# Fitting a minibinder to a cysteine methyltransferase

The surface covered by this binder was a patch of short helices and neighbouring loops, mixing aromatic, aliphatic and polar side chains. It belongs to a cysteine methyltransferase from Candidatus Shapirobacteria, and the sequence used may be just one domain of that protein. Every structure and outcome here was computed, with nothing measured in an assay.

Target: MNKGIFLKIREEVKKIPKGETRSYGEIARIVGTNAHVVGFALRGNEDMTIPCHRVIKTNGEVADKFSLGNWPEQKRRLEEEGIKFKGRRIIVK

Starting minibinder, 89 residues: DIFNMNFNEDYGYYPENEYYSEDTIKAIEHQRRMLLAHGAGKYPGLMSRIDRLINELRKVGKKDRKRQMELFEEIQNLILEIKKRLAAQ

The predicted pose of the binder on its target:
Amino acid sequence: MNKGIFLKIREEVKKIPKGETRSYGEIARIVGTNAHVVGFALRGNEDMTIPCHRVIKTNGEVADKFSLGNWPEQKRRLEEEGIKFKGRRIIVK
Amino acid sequence: DIFNMNFNEDYGYYPENEYYSEDTIKAIEHQRRMLLAHGAGKYPGLMSRIDRLINELRKVGKKDRKRQMELFEEIQNLILEIKKRLAAQ
Repeated sequence: MNKGIFLKIREEVKKIPKGETRSYGEIARIVGTNAHVVGFALRGNEDMTIPCHRVIKTNGEVADKFSLGNWPEQKRRLEEEGIKFKGRRIIVK
Repeated sequence: DIFNMNFNEDYGYYPENEYYSEDTIKAIEHQRRMLLAHGAGKYPGLMSRIDRLINELRKVGKKDRKRQMELFEEIQNLILEIKKRLAAQ
């Protein structure tokens, strides 16, 4: 175990560009874990350079619970980056 | 992934009680059962280490979020290590 699983998850999330999203499942698949563990790693993240708000549910919705608030806060941050929404769900171009 | 341990339930997760919630412990115990079902019994040292960490996690005070997260990560590191060993056989 050269790196802890949380660090591996956070490194993958750091790669997500502004204006894009990835799902918890996508990140989990890359690291070899499950979406629950990805959520935990991002929930406990204290490094503000990690764009945790860019990780969403596979169905395109913002998370029910988000580290700095609830789903409206995650939506607001993504809207500031140019992401469009229908309710809680992103609109894919 | 040779096991269906990467299910696509997408959610963020909060510790909201005295220690990690029953859902967190249940999720870890589910992962443990799946490891055993796929042959992890051949790694009793690693499995014993997971069991000790689960017990420690149950005892952590609800305000000690840093320790809760450290224990959770260590458990997940061991689960990933066992998964890698099972996949290599």

At the outset, the binder's helix 4 lay against target I5, F6, V37 and F40, while helices 1 and 2 met target H36. Each trial made substitutions in the parent, meaning the best design so far, and was compared with it. Substitutions always refer to the binder.

## 1. Positions 15 and 24

For this binder, P15->L with T24->S was predicted to hinder binding. Binder T24, in helix 2, had rested on target F40, while P15 in helix 1 had no steady partner. Serine lacks threonine's methyl group and may have offered that ring less to lean on, but the variant could not be placed reliably enough to tell. The starting design remained the parent.

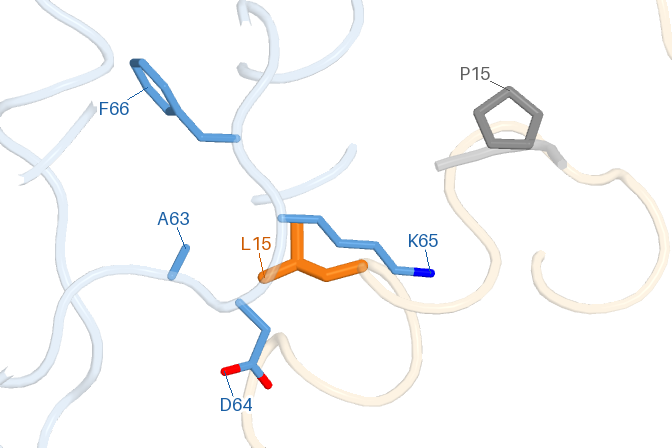
P15->L near target A63, D64, K65 and F66, with the variant laid onto the parent's pose, the old side chain in gray, the new in orange and the target's residues in blue. Only one of the repeated predictions is pictured each time, with dashes for its possible hydrogen bonds; the text counts only contacts that most of the models share.

## 2. Positions 9, 11, 72 and 73

Next came E9->D, Y11->W, F72->A and E73->D, and the result was a far looser predicted binder than the parent. In helix 1, binder E9 had grazed target A35 and Y11 had leaned on target H36. In helix 4, F72 had nestled among target F6, V37 and F40, and E73 had hydrogen-bonded to the F6 backbone. No dependable pose emerged, though stripping a ring from that hydrophobic cluster was a plausible cost.

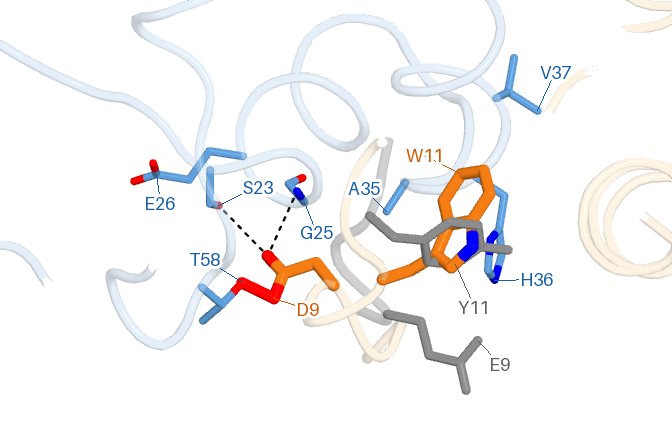
E9->D and Y11->W, with target residues including A35, H36 and T58.

## 3. Positions 10, 73, 78 and 80

Here D10->Q, E73->K, L78->F and L80->F sharply lowered predicted binding. Binder D10 had hydrogen-bonded to target T58, L80 had sat against target I5 and G32, and L78 had no regular contact. The placement of the variant was uncertain. Lysine cannot accept a hydrogen bond as E73 could, and phenylalanine may have crowded position 80, but neither effect was isolated.

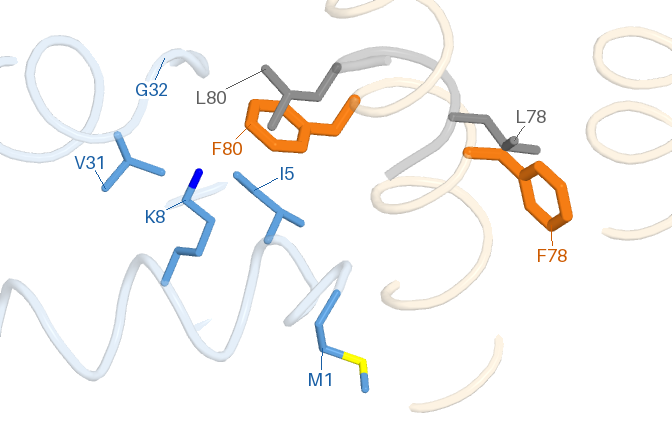
L80->F and L78->F, with target M1, I5, K8, V31 and G32.

## 4. Positions 15, 24, 27 and 31

Carrying P15->L, T24->S, A27->V and Q31->E, the binder was expected to attach more firmly. Along helix 2, S24 kept the contact with target F40 and added a hydrogen bond to target H36, while V27 met H36 with a larger nonpolar side chain. Binder E31 hydrogen-bonded to target N34, which glutamine had only brushed. Binder F72 also reached H36, and L15 had no steady partner.

The first two substitutions had fared worse by themselves in trial 1, so adding V27 and E31 made the difference, separately or together. This variant became the parent.

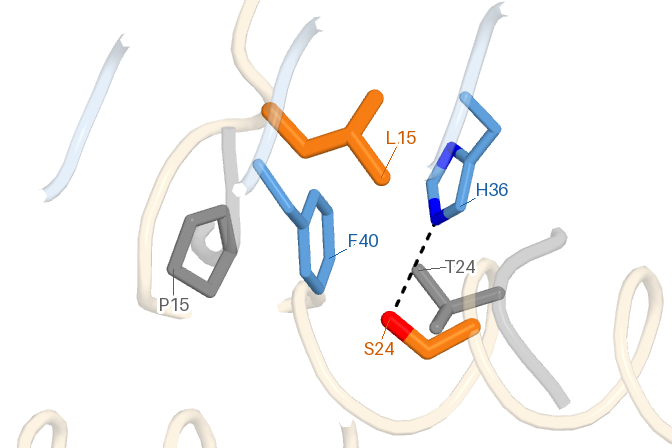
P15->L and T24->S with target H36 and F40, the old binder laid onto the new pose.

## 5. Positions 4, 13, 20 and 80

All told, the N4->S, Y13->F, Y20->R and L80->A variant bound more weakly in the model. Binder F13 found target Y24 and A63, and S4 skimmed target R29. However, R20 lost the loop tyrosine's contact with target F40, A80 gave up leucine's light touch around target I5, and binder Q76 also left I5. Those packing losses seemed to outweigh the gains.

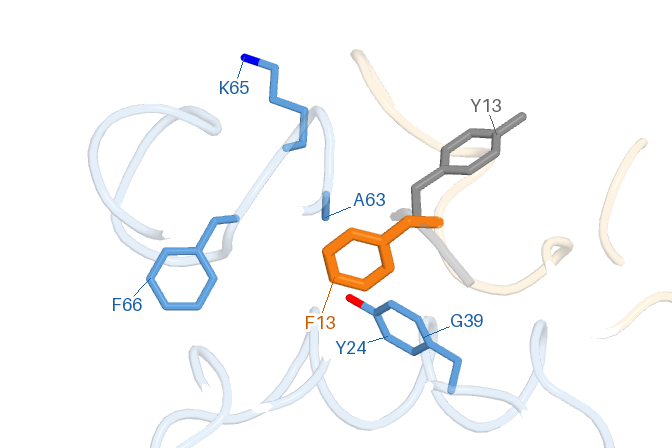
Y13->F among target Y24, G39, A63, K65 and F66.

## 6. Positions 15, 24, 73 and 76

L15->F, S24->K, E73->K and Q76->E: a much worse predicted binder. Binder L15 had no consistent contact, but S24 had bonded to target H36, E73 to the target F6 backbone, and Q76 had lain against target I5 and V37. The new pose was unreliable. Possible liabilities included a long lysine in serine's place and a charge beside two hydrophobic side chains.

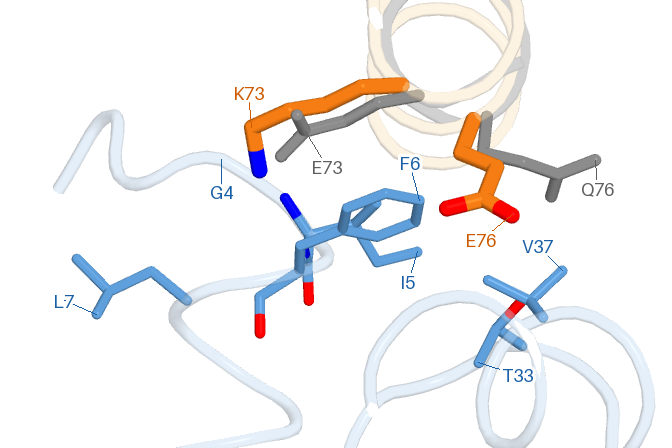
E73->K and Q76->E near target I5, F6 and V37, with the variant laid onto the parent's pose.

## 7. Positions 13, 23, 80 and 83

In this binder, Y13->N, D23->N, L80->V and K83->R were computed to hinder binding. Binder R83 preserved lysine's hydrogen bond to the target G32 backbone, and V80 rested on target I5. Position 13 stayed out of contact, N23 lost a faint touch on target H36, and binder Q76 slipped off I5. These small changes did not clearly explain the decline.

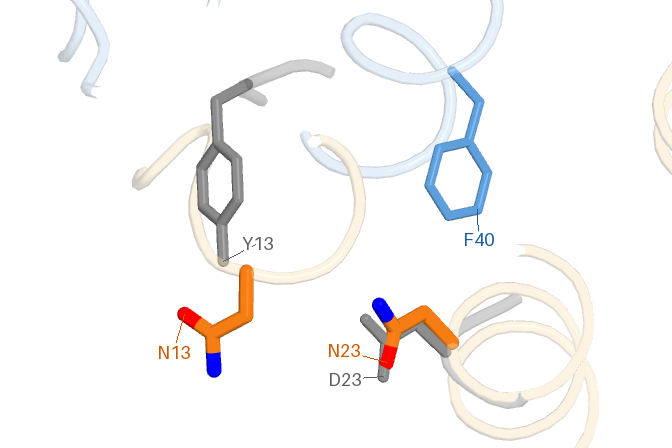
Y13->N and D23->N with target F40, the old binder laid onto the new pose.

## 8. Positions 6 and 14

The pair under evaluation was N6->Q and Y14->F, and it gave about as tight a predicted binder as the parent. In the binder's opening loop, Q6 traded packing on target N34 for glancing contacts nearby. In helix 1, F14 lost tyrosine's contacts with target L42, R43 and S67, suggesting that these had contributed little. The parent was retained.

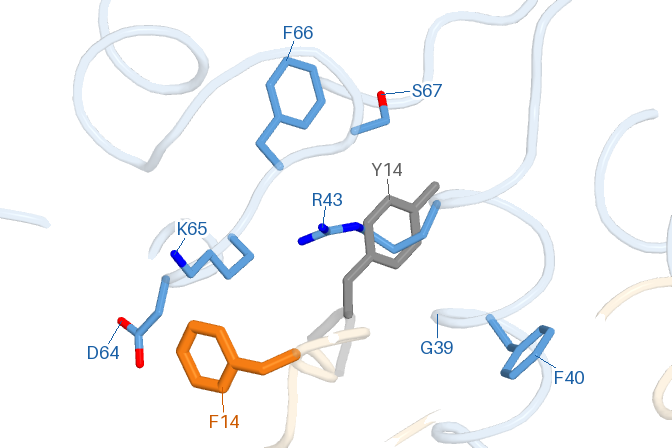
Y14->F near target F40, R43 and S67.

## 9. Positions 6, 20, 23 and 68

Here N6->L, Y20->T, D23->V and Q68->F raised predicted binding, and the pose shifted. Binder L6 let go of target N34, T20 let go of target F40, and V23 only grazed target H36, as aspartate had. Meanwhile F68, in helix 4, settled against F40, where glutamine had made no steady contact. Pairing two aromatic rings was a likely benefit, though F68 was never tested alone. All four substitutions were carried forward.

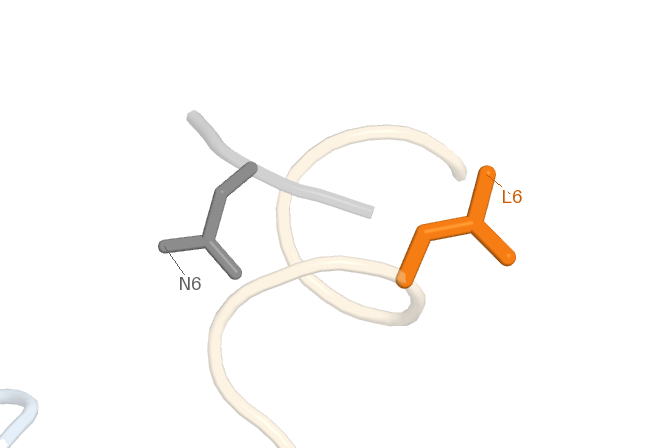
N6->L, with the old binder laid onto the new pose and no target residue close enough to draw.

## 10. Positions 16 and 73

With E16->R and E73->V, the binder was modelled as attaching far less firmly. Binder R16 lost glutamate's hydrogen bond to target Y24. Binder V73 still touched target F6, but its hydrocarbon side chain could not bond to the backbone there. The pose moved and binder L80 left target I5, perhaps because two polar anchors had gone at once.

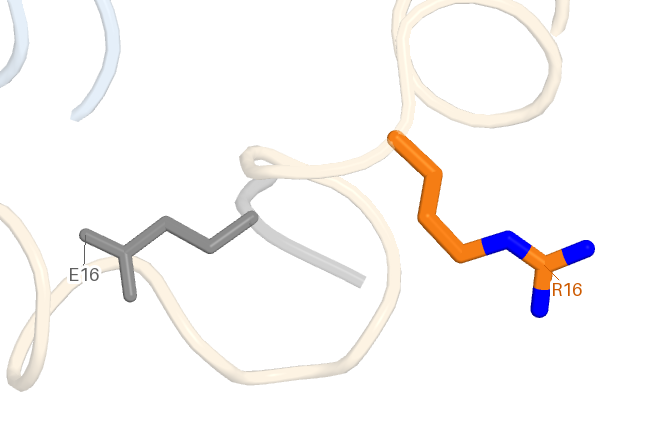
E16->R, with the old binder laid onto the new pose and no target residue near enough to show.

## 11. Positions 72 and 84

Overall, the F72->Q and K84->Y variant was predicted to bind more weakly. Binder F72 had spanned target F6, H36, V37 and F40, whereas the smaller, polar glutamine reached only F40. Binder F7 and L80 also lost target N34 and I5, respectively. Y84 removed a positive charge from beside target K8, but any relief was apparently too small to offset the lost packing.

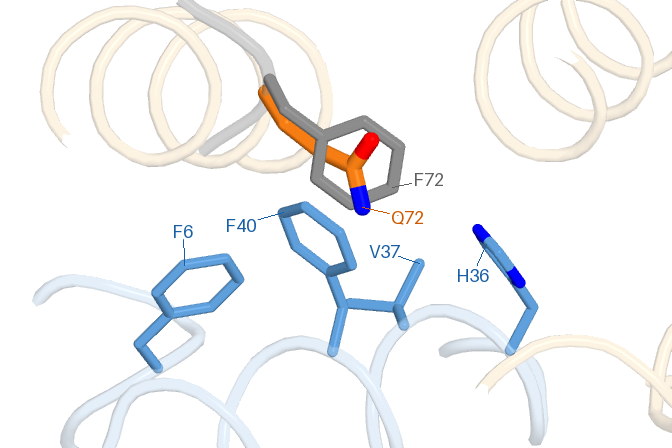
F72->Q facing target F6, H36, V37 and F40.

## 12. Positions 6 and 10

L6->G and D10->E: a better binder, by prediction. Neither new residue held a steady contact, and before the change only D10 had even brushed the target, at N59. The gains appeared elsewhere as the pose shifted. Binder F3 met target G32, the L15 backbone hydrogen-bonded to target H36, and E16 packed against target Y24. Glycine's flexibility may have let the opening loop and helix 1 resettle. This variant became the parent.

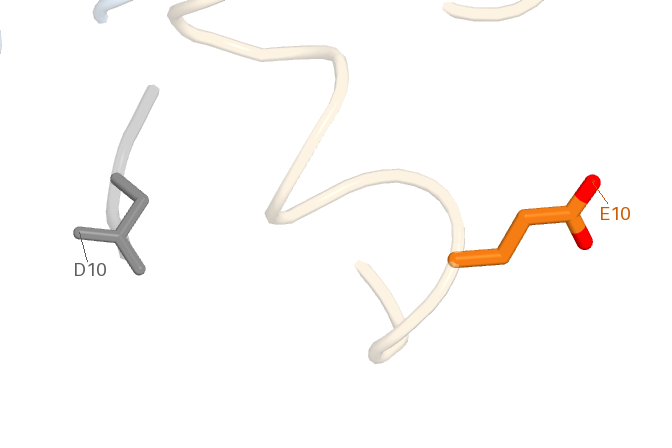
D10->E, with the old binder laid onto the new pose and no target residue within drawing range.

## 13. Positions 7, 19, 65 and 73

For this binder, F7->Y, Y19->Q, R65->G and E73->V were predicted to hinder binding severely. Binder Y7 swapped packing on target N34 for a hydrogen bond to target T58. Binder Q19 bonded to target R43 but lost tyrosine's reach to H36 and G39. In helix 4, G65 and F68 no longer touched target F40, F72 left target F6, and V73 lacked the backbone bond. New contacts, including some with target M1, apparently could not replace this aromatic packing.

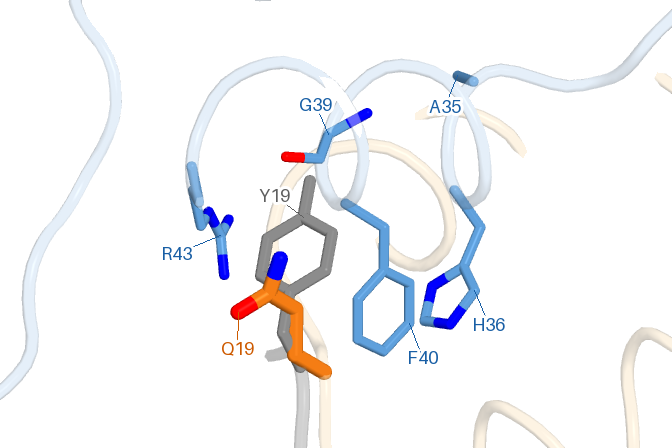
Y19->Q beside target H36, G39, F40 and R43.

## 14. Positions 7, 31, 72 and 73

Next were F7->Q, E31->H, F72->Y and E73->N, which produced a much looser predicted binder. Locally, little looked amiss. Binder H31 still bonded to target N34, Y72 kept its packing and added a hydrogen bond to target H36, and N73 bonded to the backbone of target K3 and F6.

However, binder Q7 lost target N34, and in the shifted pose L15 and E16 lost their hydrogen bonds to target H36 and T58. The cost may have fallen on helix 1, away from the substitutions.

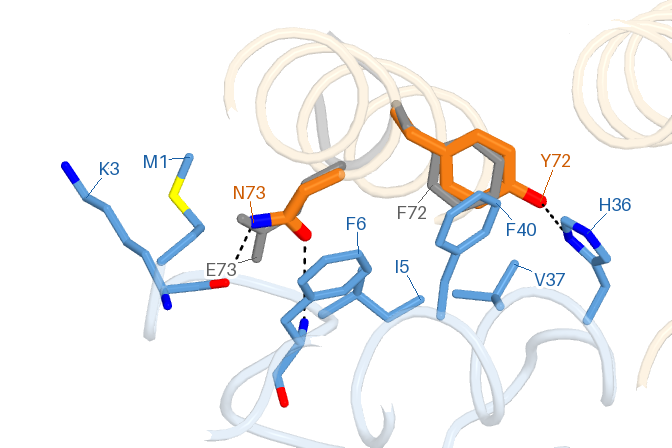
F72->Y and E73->N, with target residues including K3, F6, H36, V37 and F40.

## 15. Positions 1, 24, 73 and 80

Here D1->L, S24->T, E73->L and L80->M lowered computed binding by a wide margin. Binder position 1 stayed clear of the target, and T24 kept its bond to target H36 while adding contact with F40. But L73 could not hydrogen-bond to target F6, and M80 kept target I5 while losing G32. As the pose changed, binder F3 also left G32, and R65 and F68 left F40, suggesting a poorer fit along helix 4.

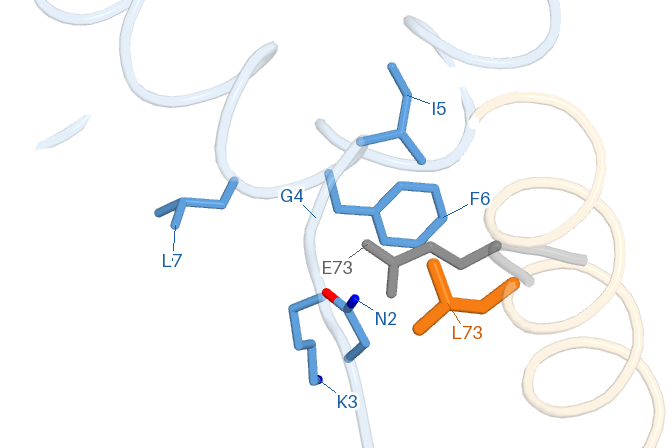
E73->L beside target G4, I5, F6 and L7.

## 16. Positions 4 and 73

Bearing N4->E and E73->V, the binder was expected to attach less firmly. Binder E4 gained contact with target N34, while V73 again touched target F6 without the hydrogen bond. Binder L80 picked up target K8, but both it and F3 lost G32. Every variant that replaced E73 had fared worse, although always alongside other substitutions, and trial 14 showed that keeping the bond was no guarantee.

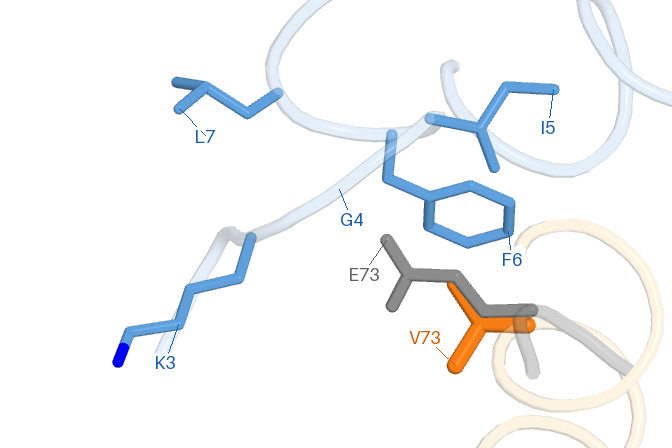
E73->V next to target K3, G4, I5, F6 and L7.

## 17. Positions 14 and 24

Taken together, Y14->T and S24->Y weakened predicted binding. Position 14 only skimmed target H36 before and after. Binder Y24 packed on target H36 and F40 but lost serine's hydrogen bond. The pose shifted, breaking the binder L15 backbone bond to H36, along with binder E16's packing on target Y24 and its bond to the T58 backbone. The bulky ring may have pushed helix 1 out of place.

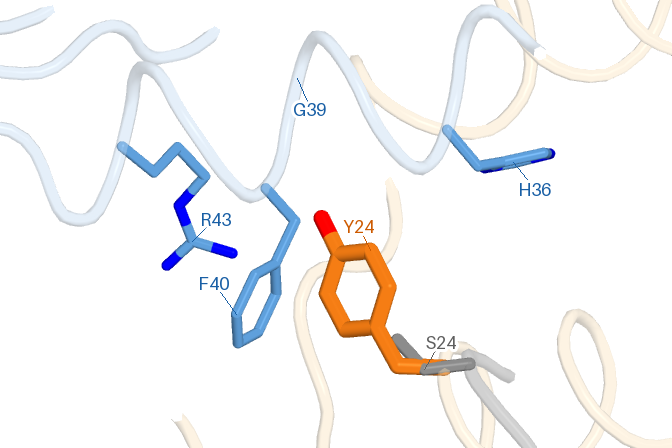
S24->Y against target H36, G39, F40 and R43.

## The resulting design

The best design came from trial 12. It was predicted to bind far better than the start, with a confidently modelled interface. It carried N6->G (by way of leucine), D10->E, P15->L, Y20->T, D23->V, T24->S, A27->V, Q31->E and Q68->F.

Final sequence: DIFNMGFNEEYGYYLENEYTSEVSIKVIEHERRMLLAHGAGKYPGLMSRIDRLINELRKVGKKDRKRFMELFEEIQNLILEIKKRLAAQ

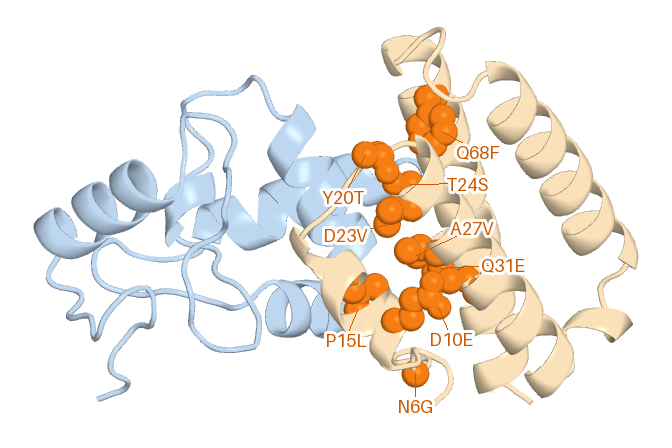
The whole final complex, with the target in pale blue, the binder in pale orange and side chains that differ from the start as orange spheres.

## What this target wants

Most substitutions were tested in groups, so these preferences are inferences. The predictions favored hydrophobic cover for target F6, V37 and F40, centred on binder F72 and supported at F40 by R65, F68 and M69. Further along helix 4, they favored glutamate at 73 against the target F6 backbone, with Q76, N77 and L80 around target I5.

Around target H36, the preferred binder had a small hydroxyl side chain at 24, valine at 27, an aromatic ring at 19 and the L15 backbone within bonding distance. Polar contacts completed the site, from binder E31 to target N34, E16 to target T58 and N17 to target K57. Glycine at binder position 6 accompanied a better modelled fit without any steady contact of its own.

The predictions argued against replacing binder F72, E73 or L80, putting a large side chain at 24, or reversing the charge at 16. They also repeatedly disfavored variants that gained a local contact while losing the hold of helix 1 or the packing around target F40.